A histidine projects from one helix of the target, an Hpt domain-containing protein from Desulfobacterales, beside a patch of aromatic side chains bordered by charged residues. An 83-residue minibinder meets this surface with its strands and loops. All structures and changes in binding described here are computed rather than measured.

Target sequence: MKQTITVKSKIKKFIPQFLENTKNDIELLKKSLQAKNYDEIHRNAHSMKGYAKPFGFGYLGELAAQLQQAAKDQAFEDAESLIEELDEYYDNIEIVYS

Starting binder sequence: HEVEVGGIRVRVERDGDVFQVTIRDDDDRERFIFLVEPNETVEYDDDGYYIRIEAKADGNHVDISIEFRDPDGKVYTITIRVN

Folding the sequences together gives this model.
């Protein structure tokens, strides 16, 4: 399902790097989940939660916050579902500049 | 512009009136990214980190002042001048 996100034109130049950072972080989350490395998941989710807001990606930030909590709780199935949802969300991003 | 101070690395990139400030800690696992405009202050206070970034326009340049406190209470203060 498409995820249309309205982004301020003044930050357009920074968006390609933001998308690359997000993709790389999701791939790292997948590896950390396989290793059951909850400390790495927690730190990565925390970073993603932090950078989602300035770029206007509120839902990304909400998923990251939930994943941070799942990692704190060492809740494998919850973390797995959230990482899958992050991956699907990322693949369905469509950006409109304002 | 990139500056390393003790256990943190700070990078500032400018596009027009927007400055992207990237801060990485010692082990490259925590990454903080902020967008700030001249004469703006942004603060971050979460999970034991406190970060304050102030951009001050001063004649022909903008001074980006950063206060970073890690969860251990160690404080780093950095000023980067961007022309």
């Amino acid at each position: 399902m498409k995820q249309t996100i309205t982004v301020k034109s003044k930050i357009k130049k920074f968006i390609p790097q933001f998308l690359e950072n997000t993709k790389n972080d999701i791939e790292l989350l997948k590896k950390s989940l396989q290793a059951k490395n909850y400390d790495e998941i927690h730190r990565n989710a925390h970073s993603m939660k932090g950078y989602a807001k300035p770029f206007g990606f509120g839902y990304l930030g909400e998923l990251a916050a939930q994943l941070q909590q799942a990692a704190k709780d060492q809740a494998f199935e919850d973390a797995e579902s959230l990482i899958e949802e992050l991956d699907e969300y990322y693949d369905n991003i469509e950006i409109v500049y304002s | 512009h990139e500056v390393e101070v003790g256990g943190i690395r700070v990078r500032v990139e400018r596009d027009g009136d927007v400055f992207q400030v990237t801060i990485r800690d010692d082990d490259d696992r925590e990454r903080f990214i902020f967008l700030v405009e001249p004469n703006e202050t942004v603060e971050y206070d979460d999970d034991g980190y406190y970060i304050r970034i102030e951009a001050k326009a001063d004649g022909n340049h903008v001074d980006i002042s950063i206060e970073f406190r890690d969860p251990d209470g160690k404080v780093y203060t950095i000023t980067i001048r961007v022309n």

Each mutant is built on and compared with the baseline, the best design so far, which is initially the starting binder.

The Ile33Thr+Glu67Phe substitutions reduce predicted affinity for the target. Binder Ile33, on strand 4, rests against target Tyr51 and Phe55, whereas the smaller, more polar threonine reaches only Tyr51. Binder position 67 makes no lasting contact in either form. Poorer coverage of the aromatic patch may contribute in this background, although the two mutations are not separated.

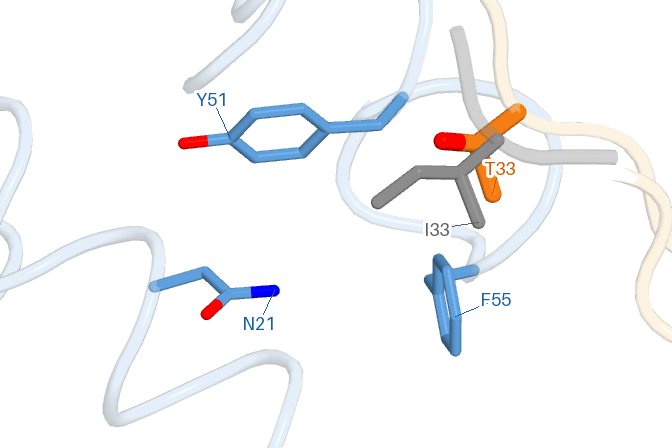
Ile33Thr near target Asn21, Tyr51 and Phe55, with the old side chain in gray, the new one in orange and target residues in blue. Throughout, dashed lines are the polar contacts of just the one model drawn; only those that persist from model to model count as bonds in the text.

Relative to the baseline, Asp15Ser+Arg31Leu weakens the modelled association. Serine on binder strand 2 still lies against target Lys13 and Phe14. Leucine on strand 4 gives up the arginine's salt bridge to target Asp25, its packing with Asn21 and its backbone hydrogen bond to Ser47. Nearby, binder Glu30 turns from target His46 to Asn21 and Ser47, part of a polar rearrangement that apparently fails to compensate.

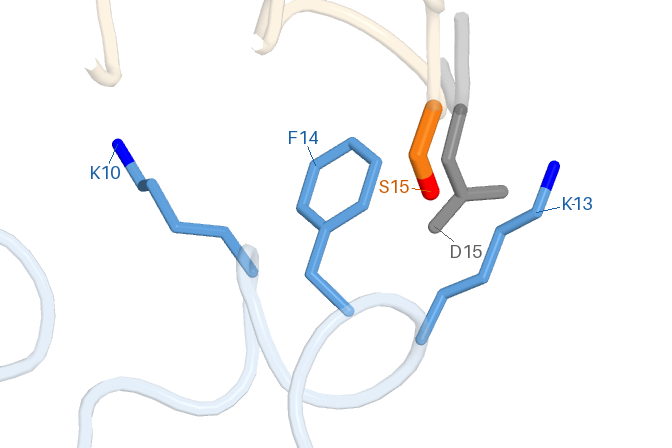
Asp15Ser with target Lys10, Lys13 and Phe14.

Against the target, Glu13Ile+Gln20Leu is predicted to make a worse binder. Binder position 13 only grazes target Phe14 before and after, and leucine on strand 3 meets that ring as glutamine does. The added hydrophobicity thus finds no new partner, while binder Ile33 loses contact with target Phe55, a possible source of the decline.

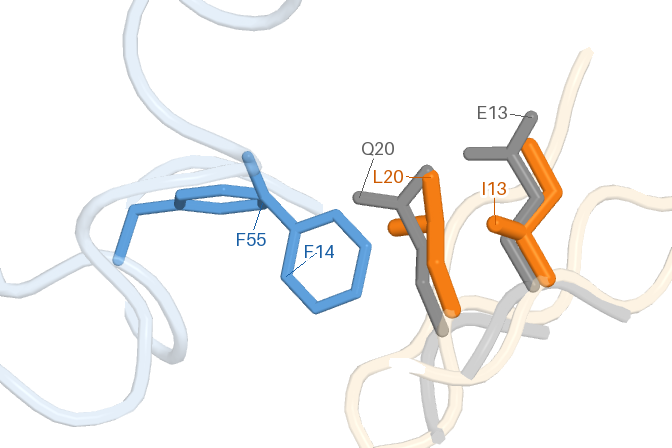
Glu13Ile+Gln20Leu with target Phe14 and Phe55.

Introducing Val18Phe+Arg29Asn greatly decreases expected affinity. In the baseline, binder Val18 on strand 3 fits against target Lys10 and Phe14, and binder loop residue Arg29 forms a salt bridge with target Glu40. The mutant cannot be placed reliably on the target, so crowding by the larger ring and loss of the charge pair remain inferences.

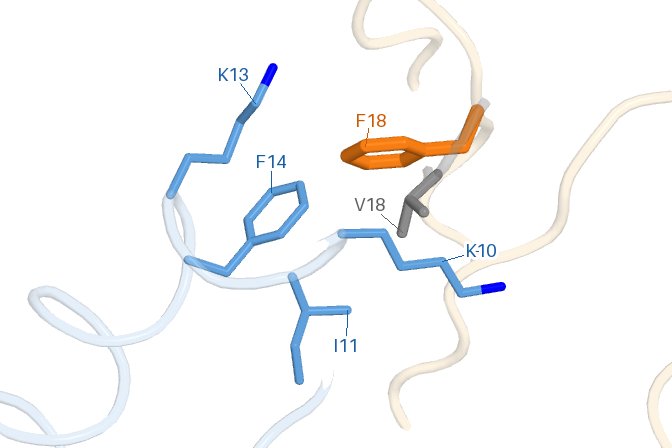
Val18Phe with target Lys10, Ile11, Lys13 and Phe14.

The Arg14Lys+Val18Phe+Gln20Pro mutations severely compromise predicted affinity. All the original side chains lie near target Phe14, binder Arg14 only marginally, and no dependable complex emerges once they are replaced. Proline lacks the backbone amide hydrogen used in strand pairing, so it may distort strand 3, which here also carries the bulky phenylalanine.

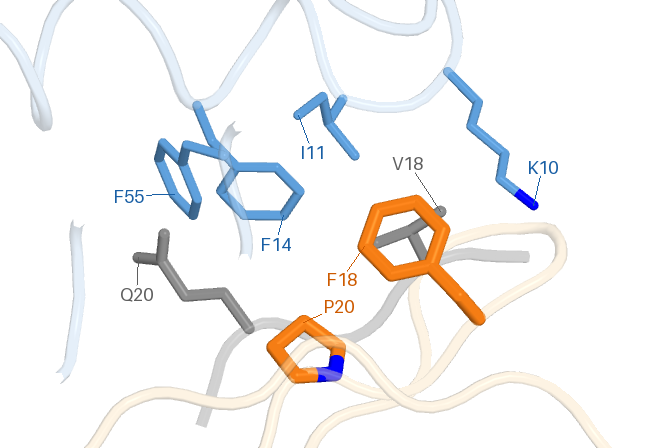
Val18Phe+Gln20Pro with target Lys10, Ile11, Phe14 and Phe55.

The Gln20Tyr+Glu37Trp+Tyr49Gln substitutions sharply reduce computed affinity. They alter widely spaced contacts: binder Gln20 with target Phe14, binder Glu37 with target Lys10, and binder Tyr49 with target His46. Tryptophan cannot reproduce the glutamate's salt bridge, and glutamine offers the histidine no ring, but the mutant's placement is too uncertain to assign a cause.

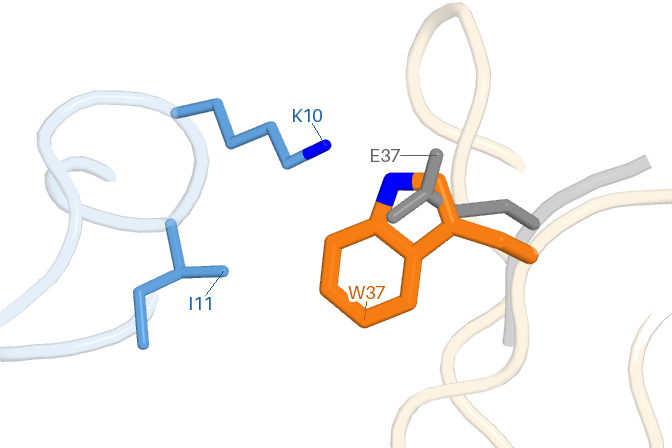
Glu37Trp with target Lys10 and Ile11.

Relative to the baseline, Val18Asn+Arg29Ala greatly weakens the predicted association, and the bound arrangement is unresolved. Asparagine puts a polar amide where valine meets target Lys10 and Phe14, while alanine cannot pair with target Glu40. Both mutants that change binder positions 18 and 29 together fare badly, suggesting that the compact valine, the arginine or both matter.

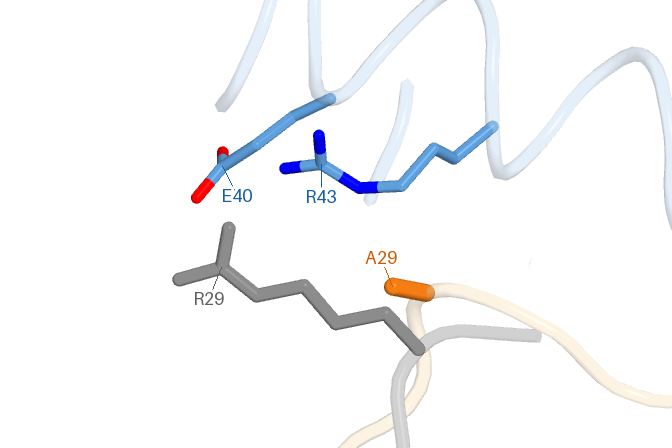
Arg29Ala, laid onto the baseline pose, with target Glu40 and Arg43.

Against the target, Glu13Lys+Gln20Asp+Asp47Leu is expected to make a far worse binder. Binder loop residue Asp47 hydrogen-bonds to target His46 and Gln68, which a leucine side chain cannot do. The other mutations change the charges beside target Phe14. Either effect could be costly, but there is no trustworthy model of the complex to distinguish them.

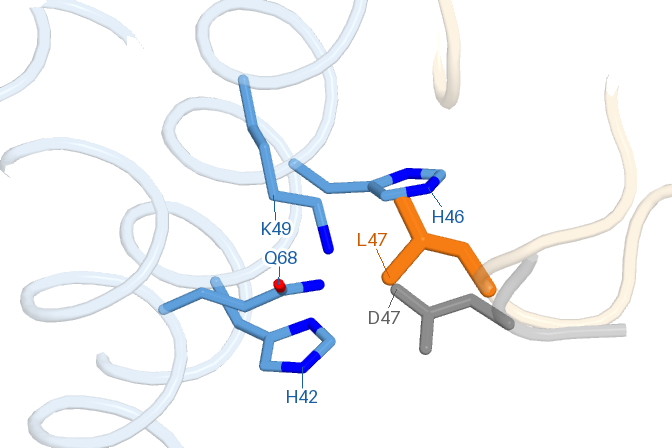
Asp47Leu, laid onto the baseline pose, with target His42, His46, Lys49 and Gln68.

Introducing Glu30Thr+Phe32Met+Leu35Pro markedly decreases modelled affinity and leaves the binding geometry undefined. In the baseline, binder Glu30 and Phe32 both engage target His46, and binder Leu35 nestles among target Ile11, Pro54 and Phe55. Proline probably fills that hydrophobic patch poorly and disturbs strand 4, though its effect is not isolated.

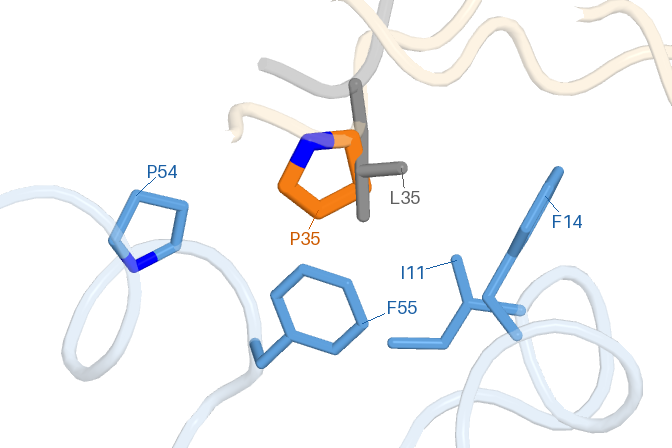
Leu35Pro with target Ile11, Phe14, Pro54 and Phe55.

The Glu13Asn+Glu30Asp+Glu37Arg mutations strongly compromise predicted affinity. Binder Glu13 only skims target Phe14, but arginine at binder position 37 replaces the salt-bridge partner of target Lys10 with a like charge. The shorter binder Asp30 may also miss the hydrogen bond to target His46. These explanations rest on baseline contacts, since the mutant adopts no convincing orientation.

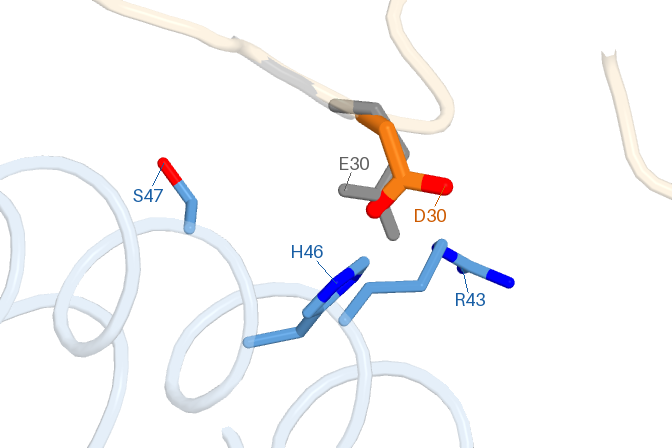
Glu30Asp with target Arg43, His46 and Ser47.

The Gln20Lys+Tyr49Trp substitutions reduce computed affinity. Lysine preserves the packing with target Phe14, and tryptophan on strand 6 preserves that with target His46, so the contacts do not explain the decline. The starting design remains the baseline.

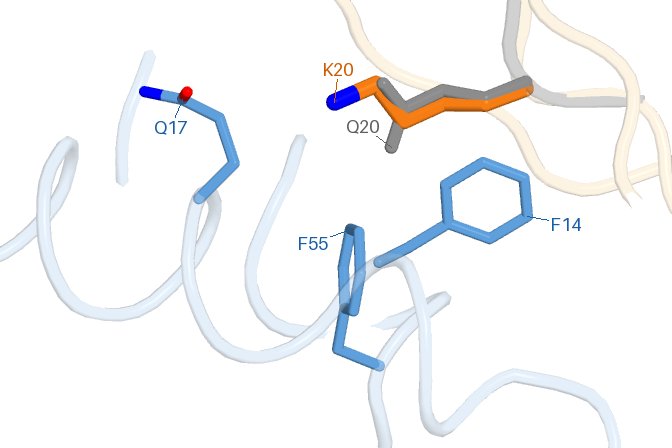
Gln20Lys with target Phe14, Gln17 and Phe55.

Relative to the baseline, Glu30Ile+Arg31Leu greatly strengthens the predicted association. In the loop before strand 4, binder Glu30 hydrogen-bonds to target His46; isoleucine instead lies against target Tyr51 and makes a backbone hydrogen bond to Ser47. Binder Leu31 surrenders the salt bridge to target Asp25 and only brushes the surface. Binder Ile33 gains a backbone-to-backbone hydrogen bond with target Gly50, and binder Val18 reaches target Ile11, while binder Tyr44 and Asp47 let go of target His46.

Nonpolar packing and backbone bonding appear to outweigh the lost polar contacts. Arg31Leu also occurs in the poorer Asp15Ser mutant, which points to the isoleucine or the combination, without isolating either. Both mutations are carried forward as the new baseline.

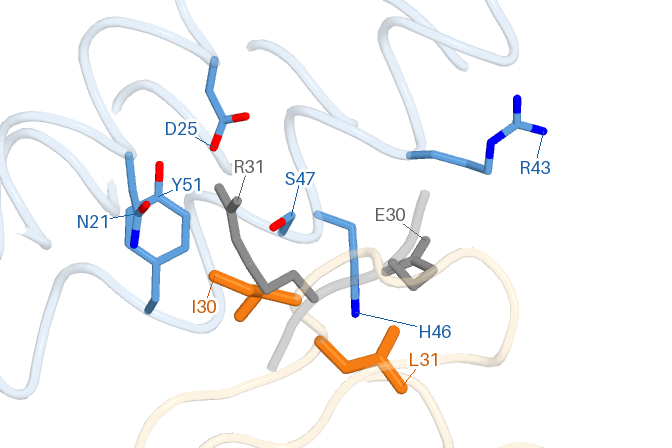
Glu30Ile+Arg31Leu with target Asn21, Asp25, Arg43, His46, Ser47 and Tyr51.

Against the target, Phe32Tyr+Ile33Thr+Glu54Asp makes for a better binder in the predictions. Binder Phe32 now sits only loosely by target His46 and Gly50, whereas tyrosine packs against both and hydrogen-bonds to the histidine, plausibly through its added hydroxyl. Binder Asp47 also recovers hydrogen bonds to target His46 and Gln68. Binder Thr33 keeps the backbone bond to target Gly50 and, unlike in the first mutant, touches both Tyr51 and Phe55, so its fit seems to depend on context. Binder position 54 makes no persistent contact. The credit cannot be divided, and all three mutations enter the baseline.

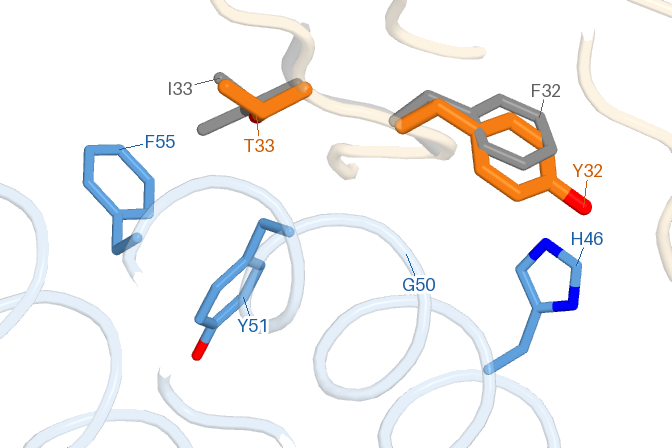
Phe32Tyr+Ile33Thr with target His46, Gly50, Tyr51 and Phe55.

Introducing Gln20Lys+Phe34Leu+Glu37Asp decreases expected affinity. Each binder position keeps its partner: 20 lies against target Phe14, 34 grazes target Pro54, and 37 pairs with target Lys10. Only the packing of binder Glu13 with target Phe14 disappears, which explains little. Gln20Lys again accompanies a decline, and the baseline stands.

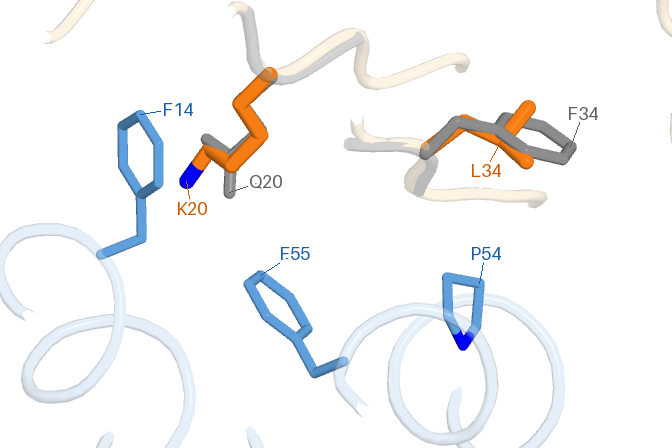
Gln20Lys+Phe34Leu with target Phe14, Pro54 and Phe55.

The Tyr50Phe+Glu67Phe mutations leave predicted affinity about the same. These binder positions, on strands 6 and 7, have no stable contact with the target before or after. Binder Asp47 loses its hydrogen bond to target Gln68 at no evident cost, suggesting that this bond is dispensable. Neither mutation is kept.

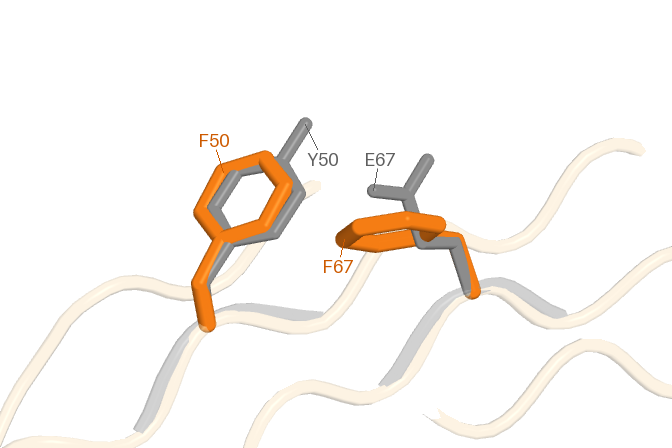
Tyr50Phe+Glu67Phe, with no target residue close enough to be drawn.

The Asp17Asn+Tyr44Leu substitutions enhance modelled affinity. Neither binder position 17, in a loop, nor 44, on strand 5, steadily touches the target in the baseline or the mutant, so the contacts do not account for the gain. An indirect effect on binder conformation or charge is possible. Binder Glu13 again loses its packing with target Phe14, which argues that this contact is not essential. Both mutations are retained.

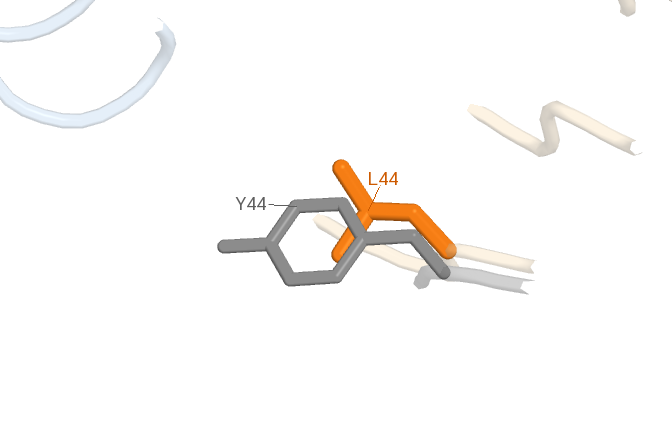
Tyr44Leu, with no target residue close enough to be drawn.

The best design overall carries Asp17Asn+Glu30Ile+Arg31Leu+Phe32Tyr+Ile33Thr+Tyr44Leu+Glu54Asp and is predicted to bind far better than the starting binder, with a confidently modelled interface.

Final binder sequence: HEVEVGGIRVRVERDGNVFQVTIRDDDDRILYTFLVEPNETVELDDDGYYIRIDAKADGNHVDISIEFRDPDGKVYTITIRVN

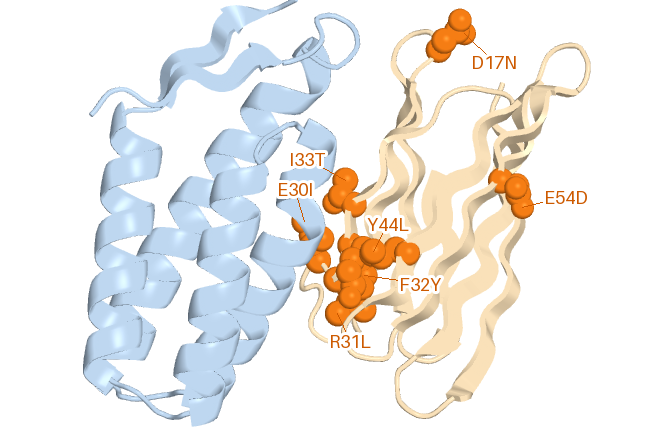
The whole final complex, with the target in pale blue, the binder in pale orange and the side chains that differ from the start as orange spheres.

The predictions favor a binder whose strand 4 and preceding loop lie close to the target, with backbone hydrogen bonds to target Ser47 and Gly50. The preferred arrangement has a branched hydrophobic residue at binder position 30 against target Tyr51, accompanied by leucine at 31, and a tyrosine at binder position 32 that bonds to target His46. Binder position 33 accepts isoleucine or, in this setting, threonine over target Tyr51 and Phe55, while binder Leu35 covers target Ile11, Phe14, Pro54 and Phe55.

Around this center, the favored designs keep binder Asp15, Val18 and Gln20 beside target Phe14, and binder Tyr49 against target His46. They also match charges at the rim: binder Arg29 with target Glu40, binder Glu37 with target Lys10, and binder Asp46 and Asp47 with target Lys49. Although every mutation is tested in combination, the predictions disfavor prolines in the contacting strands, bulky or polar residues at binder position 18, replacement of binder Gln20, and removal or reversal of the charges at binder positions 29, 37 and 47.